# Reading a nanobody interface on an anti-sigma factor antagonist

The target is an anti-sigma factor antagonist from Micromonospora globispora, or possibly one domain of that protein.

Target sequence: MGQSSDRFHVEMSVGDLVVDVRAVGEVDIATVGSFRAALWAAPARPVLRVDLSGVRVLSAAGVRALVAAHLRVRARGGELELVDPDPVVARVLRATGLQRVMPVRQSALAGELVPA

The binder is a 122-residue nanobody, with its binding loops called CDR1, CDR2 and CDR3.

Starting binder sequence: EVQLQASGGGLVQAGGSLRLSCAASGSNFKIQSWAWYRQSPGKERELVAKSRWGRTDLADSVKGRFTISNDAAKNTVDLQMNSLKPEDTAVYYCNALVFLYRDGSVAVSDVWGQGTQVTVSS

In silico complex, binder last:
């Protein structure tokens, strides 16, 4: 049940079209079990969005977890997308080539401002 | 590791057809997408067709004439080439984008097959 620890936790929000999974902390061999469990628990939706903005470390174990989740989501007809990796994590995604197979998106920077 | 073996090339008259096939073998990989490229003498290699997640993309020069299809269970991809023209003459290469697993890690890698010659005579 619990997905939290001092070094890592996961928050999940389930919508009709999107499941949002926000990972916070370090994803390494010691914490990847919690990360994997959250990704597996996500119900099938057209999009599984994995927010990486809170991830400080993404190890090889974390990359493998993302690959496994991607394959499962694709098998169910959905798409896994990655959101807001910081520069260190983004370098890991580029070095492993994951951006070639799953979308990596940045939150919209200030675009057109709309007056309140 | 992963090897791709292409087959089906040869000599054909203009207006004819050929079917190219490519099979992946090896261990520690999962196919993400397939592609066919071709290269004519003195020219750069160009994308001909791509198949990814149930979607297909074809170069404009071959639309309506070529079809790409794959069999996930067999780890194969085919390129059906109809209404062949002399300008389709080239060495054709199959390509797979794979997850390659090594020593507890995984990365995306391109794997290339051997070229197969297609010659379309006037």
């Amino acid at each position: 049940m619990g997905q939290s620890s001092d070094r890592f936790h996961v928050e999940m929000s389930v919508g009709d079209l999107v499941v949002d999974v926000r990972a916070v902390g370090e994803v390494d061999i010691a914490t990847v079990g919690s990360f994997r469990a959250a990704l597996w628990a996500a119900p099938a939706r057209p999009v599984l969005r994995v927010d990486l903005s809170g991830v400080r470390v993404l190890s090889a174990a974390g990359v493998r977890a993302l690959v496994a989740a991607h394959l499962r989501v694709r098998a169910r007809g959905g798409e896994l997308e990655l959101v807001d990796p910081d520069p260190v994590v983004a370098r890991v995604l580029r070095a492993t080539g994951l951006q070639r197979v799953m979308p990596v998106r940045q939150s919209a920077l200030a675009g057109e401002l709309v007056p309140a | 590791e992963v090897q791709l073996q292409a087959s089906g090339g040869g000599l054909v008259q203009a207006g004819g057809s050929l079917r190219l096939s490519c099979a992946a073998s090896g261990s520690n990989f999962k196919i993400q997408s397939w592609a066919w490229y071709r290269q004519s003498p003195g020219k750069e290699r160009e994308l001909v067709a791509k198949s990814r997640w149930g979607r297909t993309d074809l170069a404009d020069s071959v639309k309506g004439r070529f079809t790409i299809s794959n069999d996930a269970a067999k780890n194969t991809v085919d390129l059906q080439m109809n209404s062949l023209k002399p300008e389709d003459t080239a060495v054709y290469y199959c390509n797979a984008l794979v997850f390659l697993y090594r020593d507890g890690s995984v990365a995306v890698s391109d794997v290339w097959g051997q070229g197969t010659q297609v010659t379309v005579s006037s």

Numbering runs sequentially along each chain, with no antibody scheme. The target site is mostly helical. One stretch presents Ala60, Val63, Arg64, Val67, His70, Leu71 and Arg74, and another presents Thr96, Leu98, Arg100 and Val101, along with Gly97 in a loop. Hydrophobic side chains thus sit among positively charged arginines.

Every structure and binding outcome here is computed, and none is measured. Each variant makes one change to the parent sequence, meaning the best design so far.

## L97K

Q: Could L97K boost the binder's predicted affinity for the target?

A: No, it is predicted to reduce binding sharply. The binder's Leu97, in CDR3, packs against the target's Arg100 and Val101. With lysine, the complex cannot be modelled reliably. A plausible cause is that a hydrophobic contact gives way to a positive charge beside an arginine.

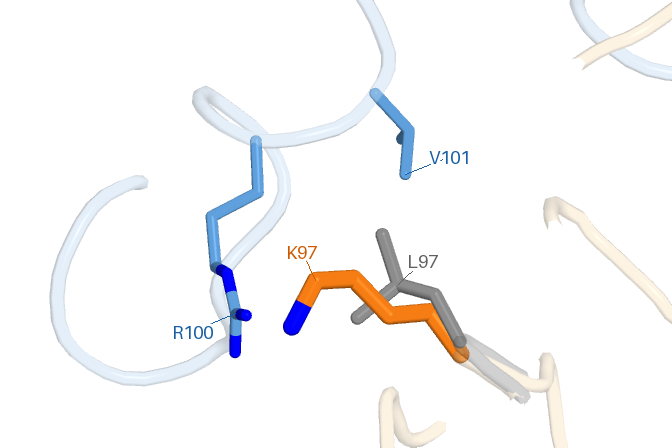
L97K overlaid on the parent's pose near target Arg100 and Val101, with the old side chain gray, the new one orange and target residues blue. In every panel, a dashed line is a polar contact in that particular model; some don't hold up in repeat predictions, and the text doesn't count them.

## V108Q

Q: Is the V108Q variant predicted to strengthen or weaken binding?

A: It is predicted to weaken it greatly. The binder's Val108, in CDR3, makes a backbone-to-backbone hydrogen bond with target Thr96 and nestles against Gly97, Leu98, Arg100 and Val101. Glutamine yields no dependable pose, perhaps because it is too long and polar for this spot.

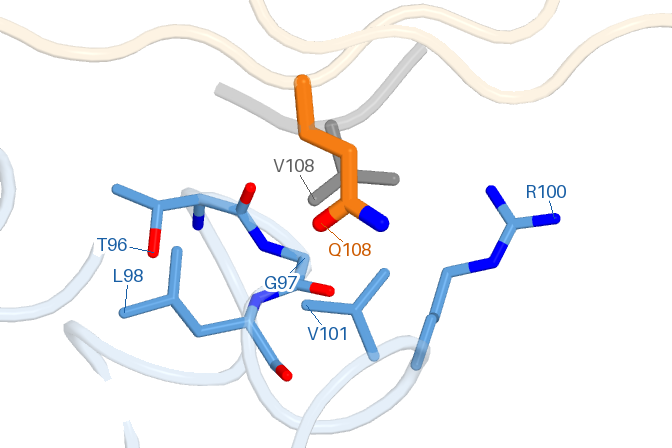
V108Q overlaid on the parent's pose, with target Thr96, Gly97, Leu98, Arg100 and Val101.

## R52A

Q: Does R52A bring about stronger predicted binding than the parent sequence has?

A: No, predicted binding weakens markedly. The binder's Arg52, in CDR2, only grazes target Arg100, yet the alanine variant has no trustworthy docking position. So faint a contact does not explain so large a loss.

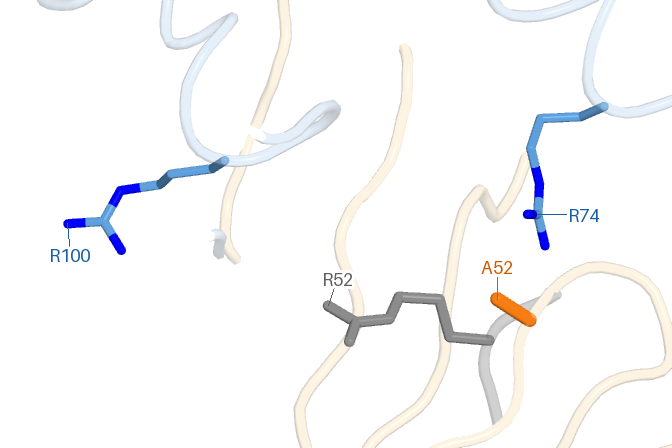
R52A shown with target Arg74 and Arg100.

## D110Y

Q: Could D110Y boost predicted binding to the target?

A: No, it is expected to reduce binding by a wide margin. The binder's Asp110, in CDR3, forms a salt bridge with target Arg100. Tyrosine is bulkier and has no negative charge to offer, and the variant's pose is uncertain. The charge pair probably helps anchor the loop.

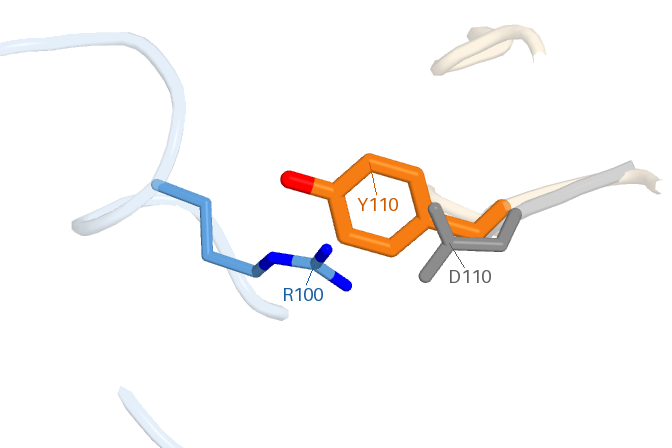
D110Y overlaid on the parent's pose beside target Arg100.

## S105K

Q: Is S105K predicted to strengthen or weaken binding?

A: It is predicted to weaken it severely. The binder's Ser105, in CDR3, just brushes target Ala60 and Arg64, and lysine leaves no convincing model of the complex. Repulsion from Arg64 may be responsible, since even a peripheral residue can bring like charges together.

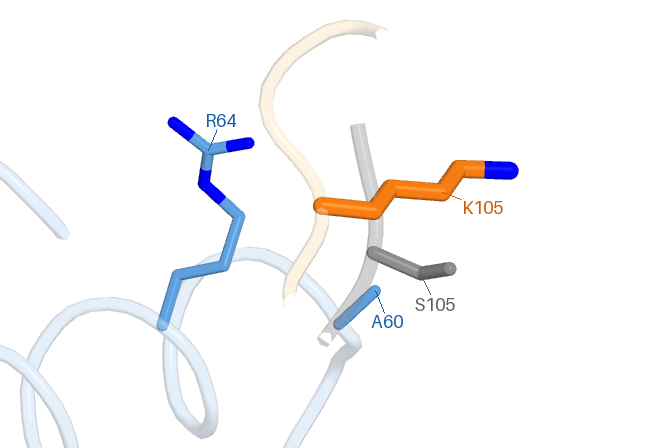
S105K overlaid on the parent's pose near target Ala60 and Arg64.

## Y101F

Q: Does Y101F give stronger predicted binding than the parent sequence?

A: Yes, stronger binding is predicted. The binder's Tyr101, in CDR3, makes only glancing contact with target Arg64, Val67 and Leu71, whereas phenylalanine packs against Val67. Removing the hydroxyl probably lets the ring settle onto this hydrophobic surface. Y101F is carried forward in the parent sequence.

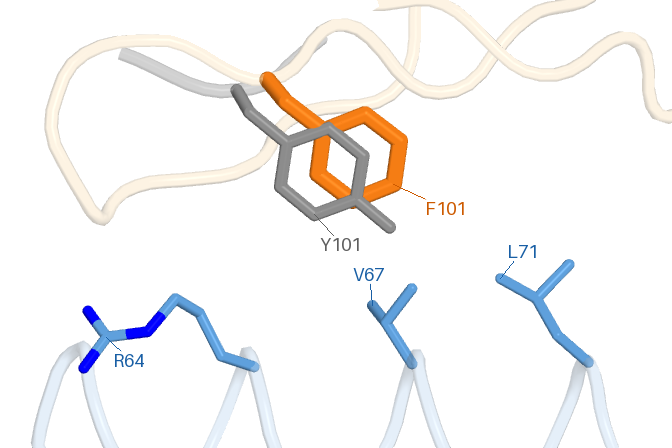
Y101F shown with target Arg64, Val67 and Leu71.

## L97R

Q: Could L97R boost the binder's predicted affinity?

A: No, it is expected to lower it steeply. In the updated parent, the binder's Leu97 rests against target Arg100. With arginine, no reliable arrangement of the two proteins emerges. As with lysine, a long, positive side chain seems a poor substitute for leucine next to a target arginine.

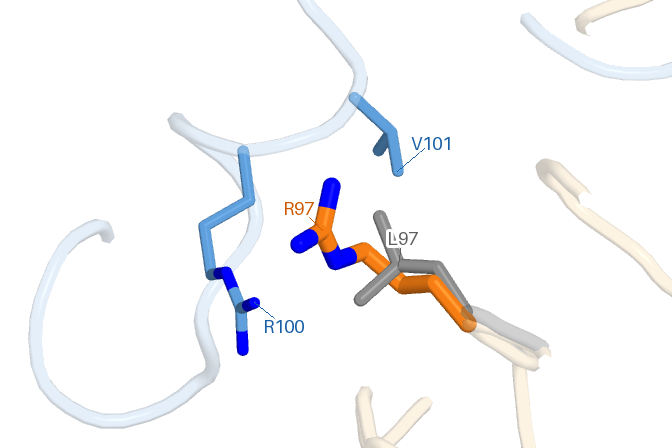
L97R overlaid on the parent's pose near target Arg100 and Val101.

## L97Q

Q: Is the L97Q variant predicted to strengthen or weaken binding?

A: It is predicted to weaken it substantially. Glutamine replaces the binder leucine that packs on target Arg100, and the pose is again doubtful. Because glutamine is neutral, repulsion cannot account for every loss here. Leucine's nonpolar character or shape probably matters too.

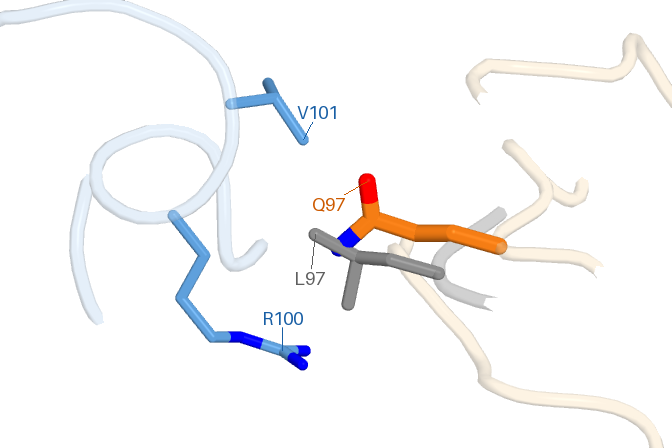
L97Q shown with target Arg100 and Val101.

## W53G

Q: Does W53G bring about stronger modelled binding than the parent sequence has?

A: No, modelled binding falls far below the parent's. The binder's Trp53, in CDR2, lies against target His70, Arg74 and Val101, spanning both stretches of the site. The glycine variant cannot be placed with confidence. It likely suffers from losing that broad ring surface, and possibly from a looser loop.

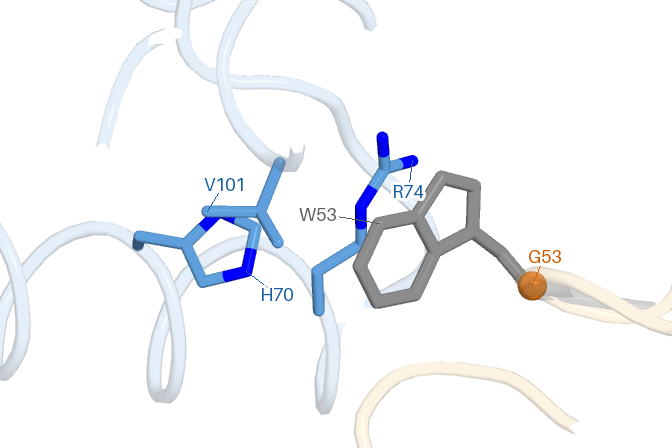
W53G overlaid on the parent's pose, with target His70, Arg74 and Val101.

## R52T

Q: Could R52T boost predicted binding to the target?

A: No, it is predicted to reduce binding. In this parent, the binder's Arg52 hydrogen-bonds to the backbone of target Arg100, while threonine keeps no consistent contact.

Other binder residues shift too. Trp53 trades target His70 and Val101 for Leu71, and Leu97 loses target Arg100. Phe101 gains target Arg64, and Val108 gains target Leu98. Together with the alanine result, this suggests that arginine's reach helps hold the interface in position.

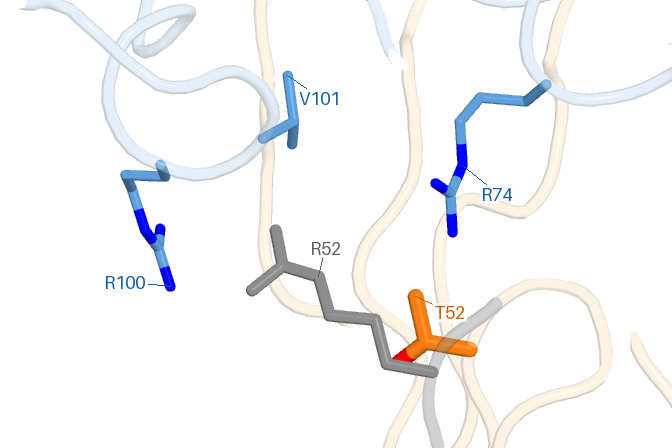
R52T shown with target Arg74, Arg100 and Val101.

## K30Y

Q: Is K30Y predicted to strengthen or weaken binding?

A: Neither; predicted binding stays about the same. In the current parent, the binder's Lys30, in CDR1, scarcely reaches target Leu71. Tyrosine does pack against it, but an added contact is not necessarily a net gain. The parent sequence keeps lysine.

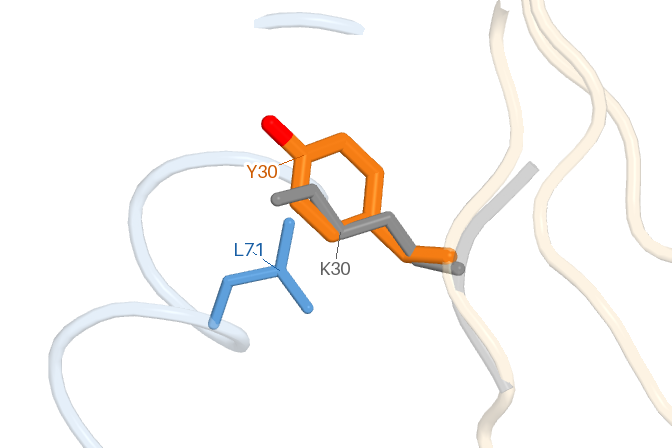
K30Y shown beside target Leu71.

## F101L

Q: Does F101L give stronger predicted binding than the parent sequence?

A: No, predicted binding is much weaker. The binder's Phe101 packs against target Val67, but leucine finds no lasting contact, and the binder's Ala107 also loses its packing on target Thr96. Hydrophobicity alone seems insufficient here, where the reach and flat face of a ring may be needed.

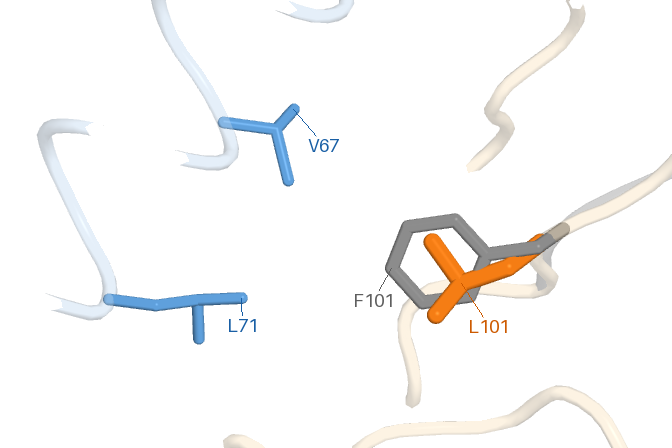
F101L shown with target Val67 and Leu71.

## L97Y

Q: Could L97Y boost the binder's computed affinity?

A: No, computed affinity drops heavily. Tyrosine takes the place of the binder leucine resting on target Arg100, and no credible pose results. With charged, neutral polar and aromatic replacements all faring badly, the position appears to call for a nonpolar side chain of roughly leucine's size.

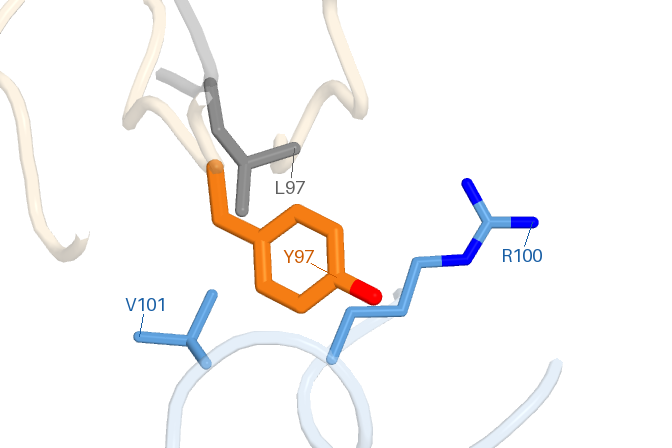
L97Y shown with target Arg100 and Val101.

## V108Q with Phe101 present

Q: Is V108Q predicted to strengthen or weaken binding in the current parent sequence?

A: It is predicted to weaken it greatly, as before. Here the binder's Val108 keeps its backbone hydrogen bond with target Thr96 and packs against Gly97, Arg100 and Val101. Glutamine once more leaves the pose unresolved, suggesting a local mismatch that Y101F does not offset.

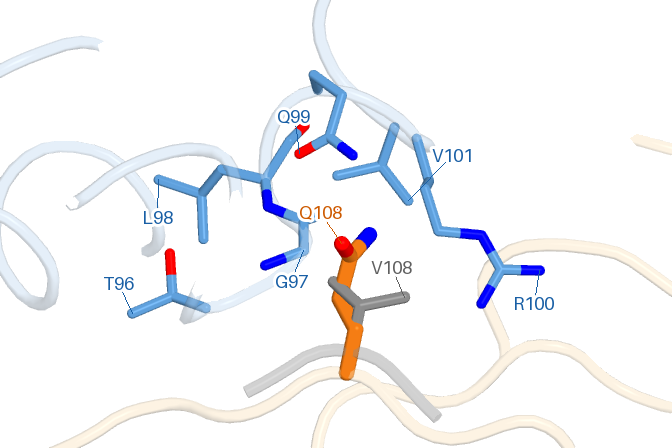
V108Q overlaid on the parent's pose, with target Thr96, Gly97, Leu98, Gln99, Arg100 and Val101.

## K30I

Q: Does K30I bring about stronger predicted binding than the parent sequence has?

A: Yes, much stronger binding is predicted. Where the binder's Lys30 only skims target Leu71, isoleucine packs against it. The binder's Val108 also regains contact with target Leu98. Since tyrosine reaches Leu71 without a gain, the benefit probably depends on isoleucine's compact, nonpolar shape, beyond simply removing a charge. K30I joins Y101F in the parent sequence.

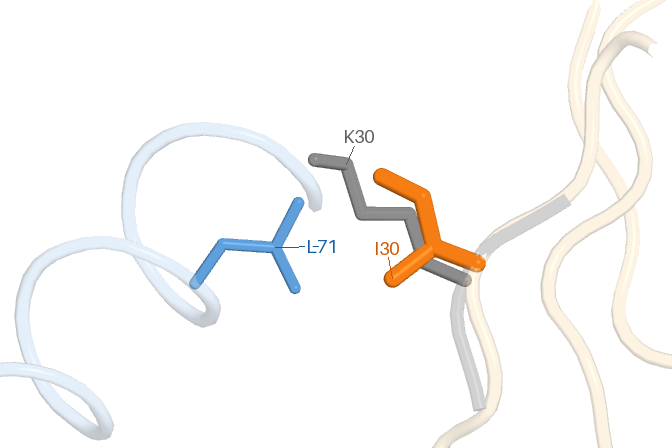
K30I shown beside target Leu71.

## S105Q

Q: Could S105Q boost predicted binding to the target?

A: No, binding is expected to stay level. The binder's Ser105 lightly touches target Arg64, and glutamine instead lightly touches Ala60. A longer neutral residue is tolerated, which supports charge as the problem with lysine, although the parents differ. Serine is retained.

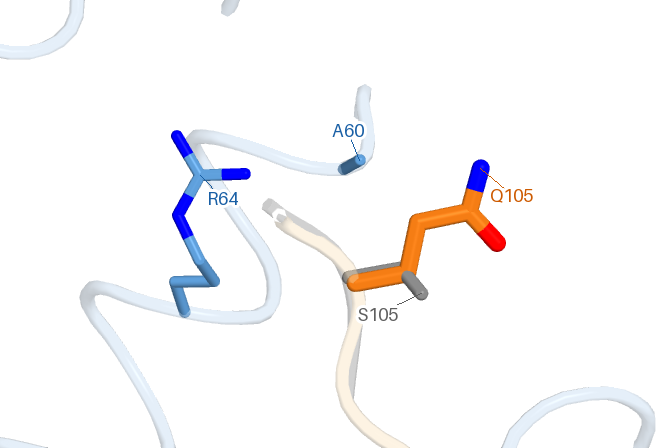
S105Q shown with target Ala60 and Arg64.

## F101W

Q: Is the F101W variant predicted to strengthen or weaken binding?

A: Neither; predicted binding is roughly unchanged. At binder position 101, tryptophan packs against target Val67 just as phenylalanine does. Either ring seems able to supply the contact that leucine misses, with no evident reward for extra size. Phenylalanine stays.

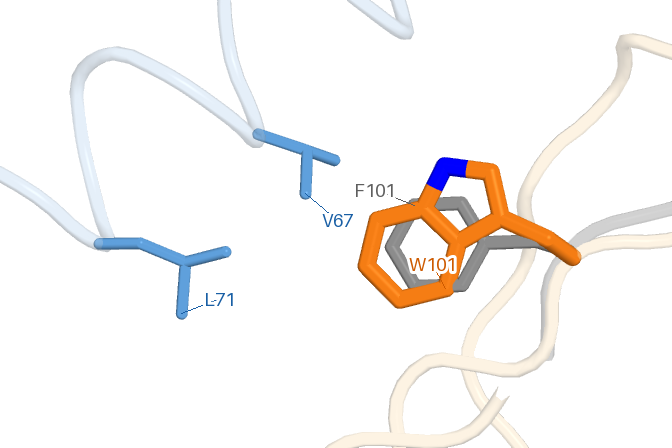
F101W shown with target Val67 and Leu71.

## V108T

Q: Does V108T give stronger predicted binding than the parent sequence?

A: No, predicted binding weakens. Like the binder's Val108, threonine makes the backbone hydrogen bond with target Thr96 and packs against Gly97 and Arg100. It adds hydrogen bonds to the backbone of Thr96 and Gly97 but loses packing on Leu98 and Val101. The binder's Ala107 also loses its packing on target Thr96.

Threonine is close to valine in shape, so the new polar bonds apparently fail to repay the lost hydrophobic contact. Valine is kept.

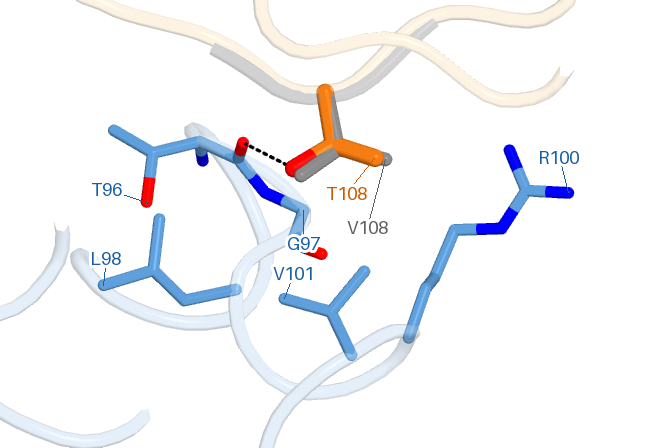
V108T shown with target Thr96, Gly97, Leu98, Arg100 and Val101.

## The resulting design

The best design overall carries Y101F and K30I. It is predicted to bind far better than the starting nanobody, and its interface is modelled with confidence.

Final binder sequence: EVQLQASGGGLVQAGGSLRLSCAASGSNFIIQSWAWYRQSPGKERELVAKSRWGRTDLADSVKGRFTISNDAAKNTVDLQMNSLKPEDTAVYYCNALVFLFRDGSVAVSDVWGQGTQVTVSS

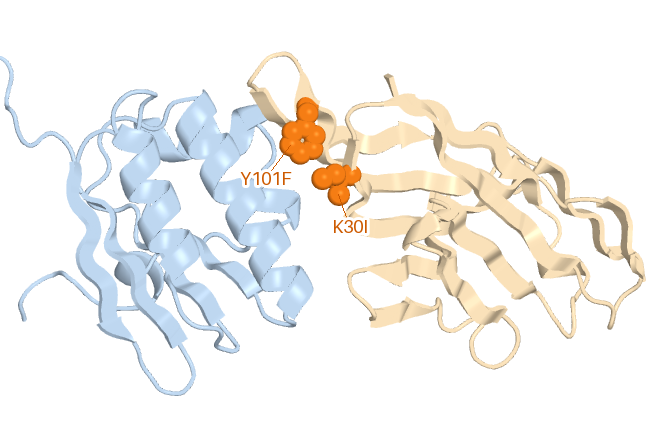
The whole final complex, with the target pale blue, the binder pale orange and the side chains that differ from the start as orange spheres.

## What this target wants from a binder

The predictions favor well-fitted nonpolar side chains over the target's hydrophobic surface. On the binder, that means isoleucine at 30 against target Leu71, phenylalanine or tryptophan at 101 against Val67, and the broad ring of Trp53 across His70, Arg74 and Val101. The binder's Gln32, Phe99, Val106 and Ala107 also contact the target, but no variant tests them.

Around target Arg100, the predictions favor keeping the binder's Leu97 for packing, Asp110 for its salt bridge and Arg52 for its hydrogen bond to the backbone. Binder position 108 does best with valine, which pairs its backbone with target Thr96 while packing on Leu98 and Val101. Position 105 accepts neutral serine or glutamine.

The predictions argue against positive charge at binder positions 97 and 105, polar or bulky side chains at 97 and 108, and shortening 52 or 53. They also disfavor losing the ring at 101 or the negative charge at 110.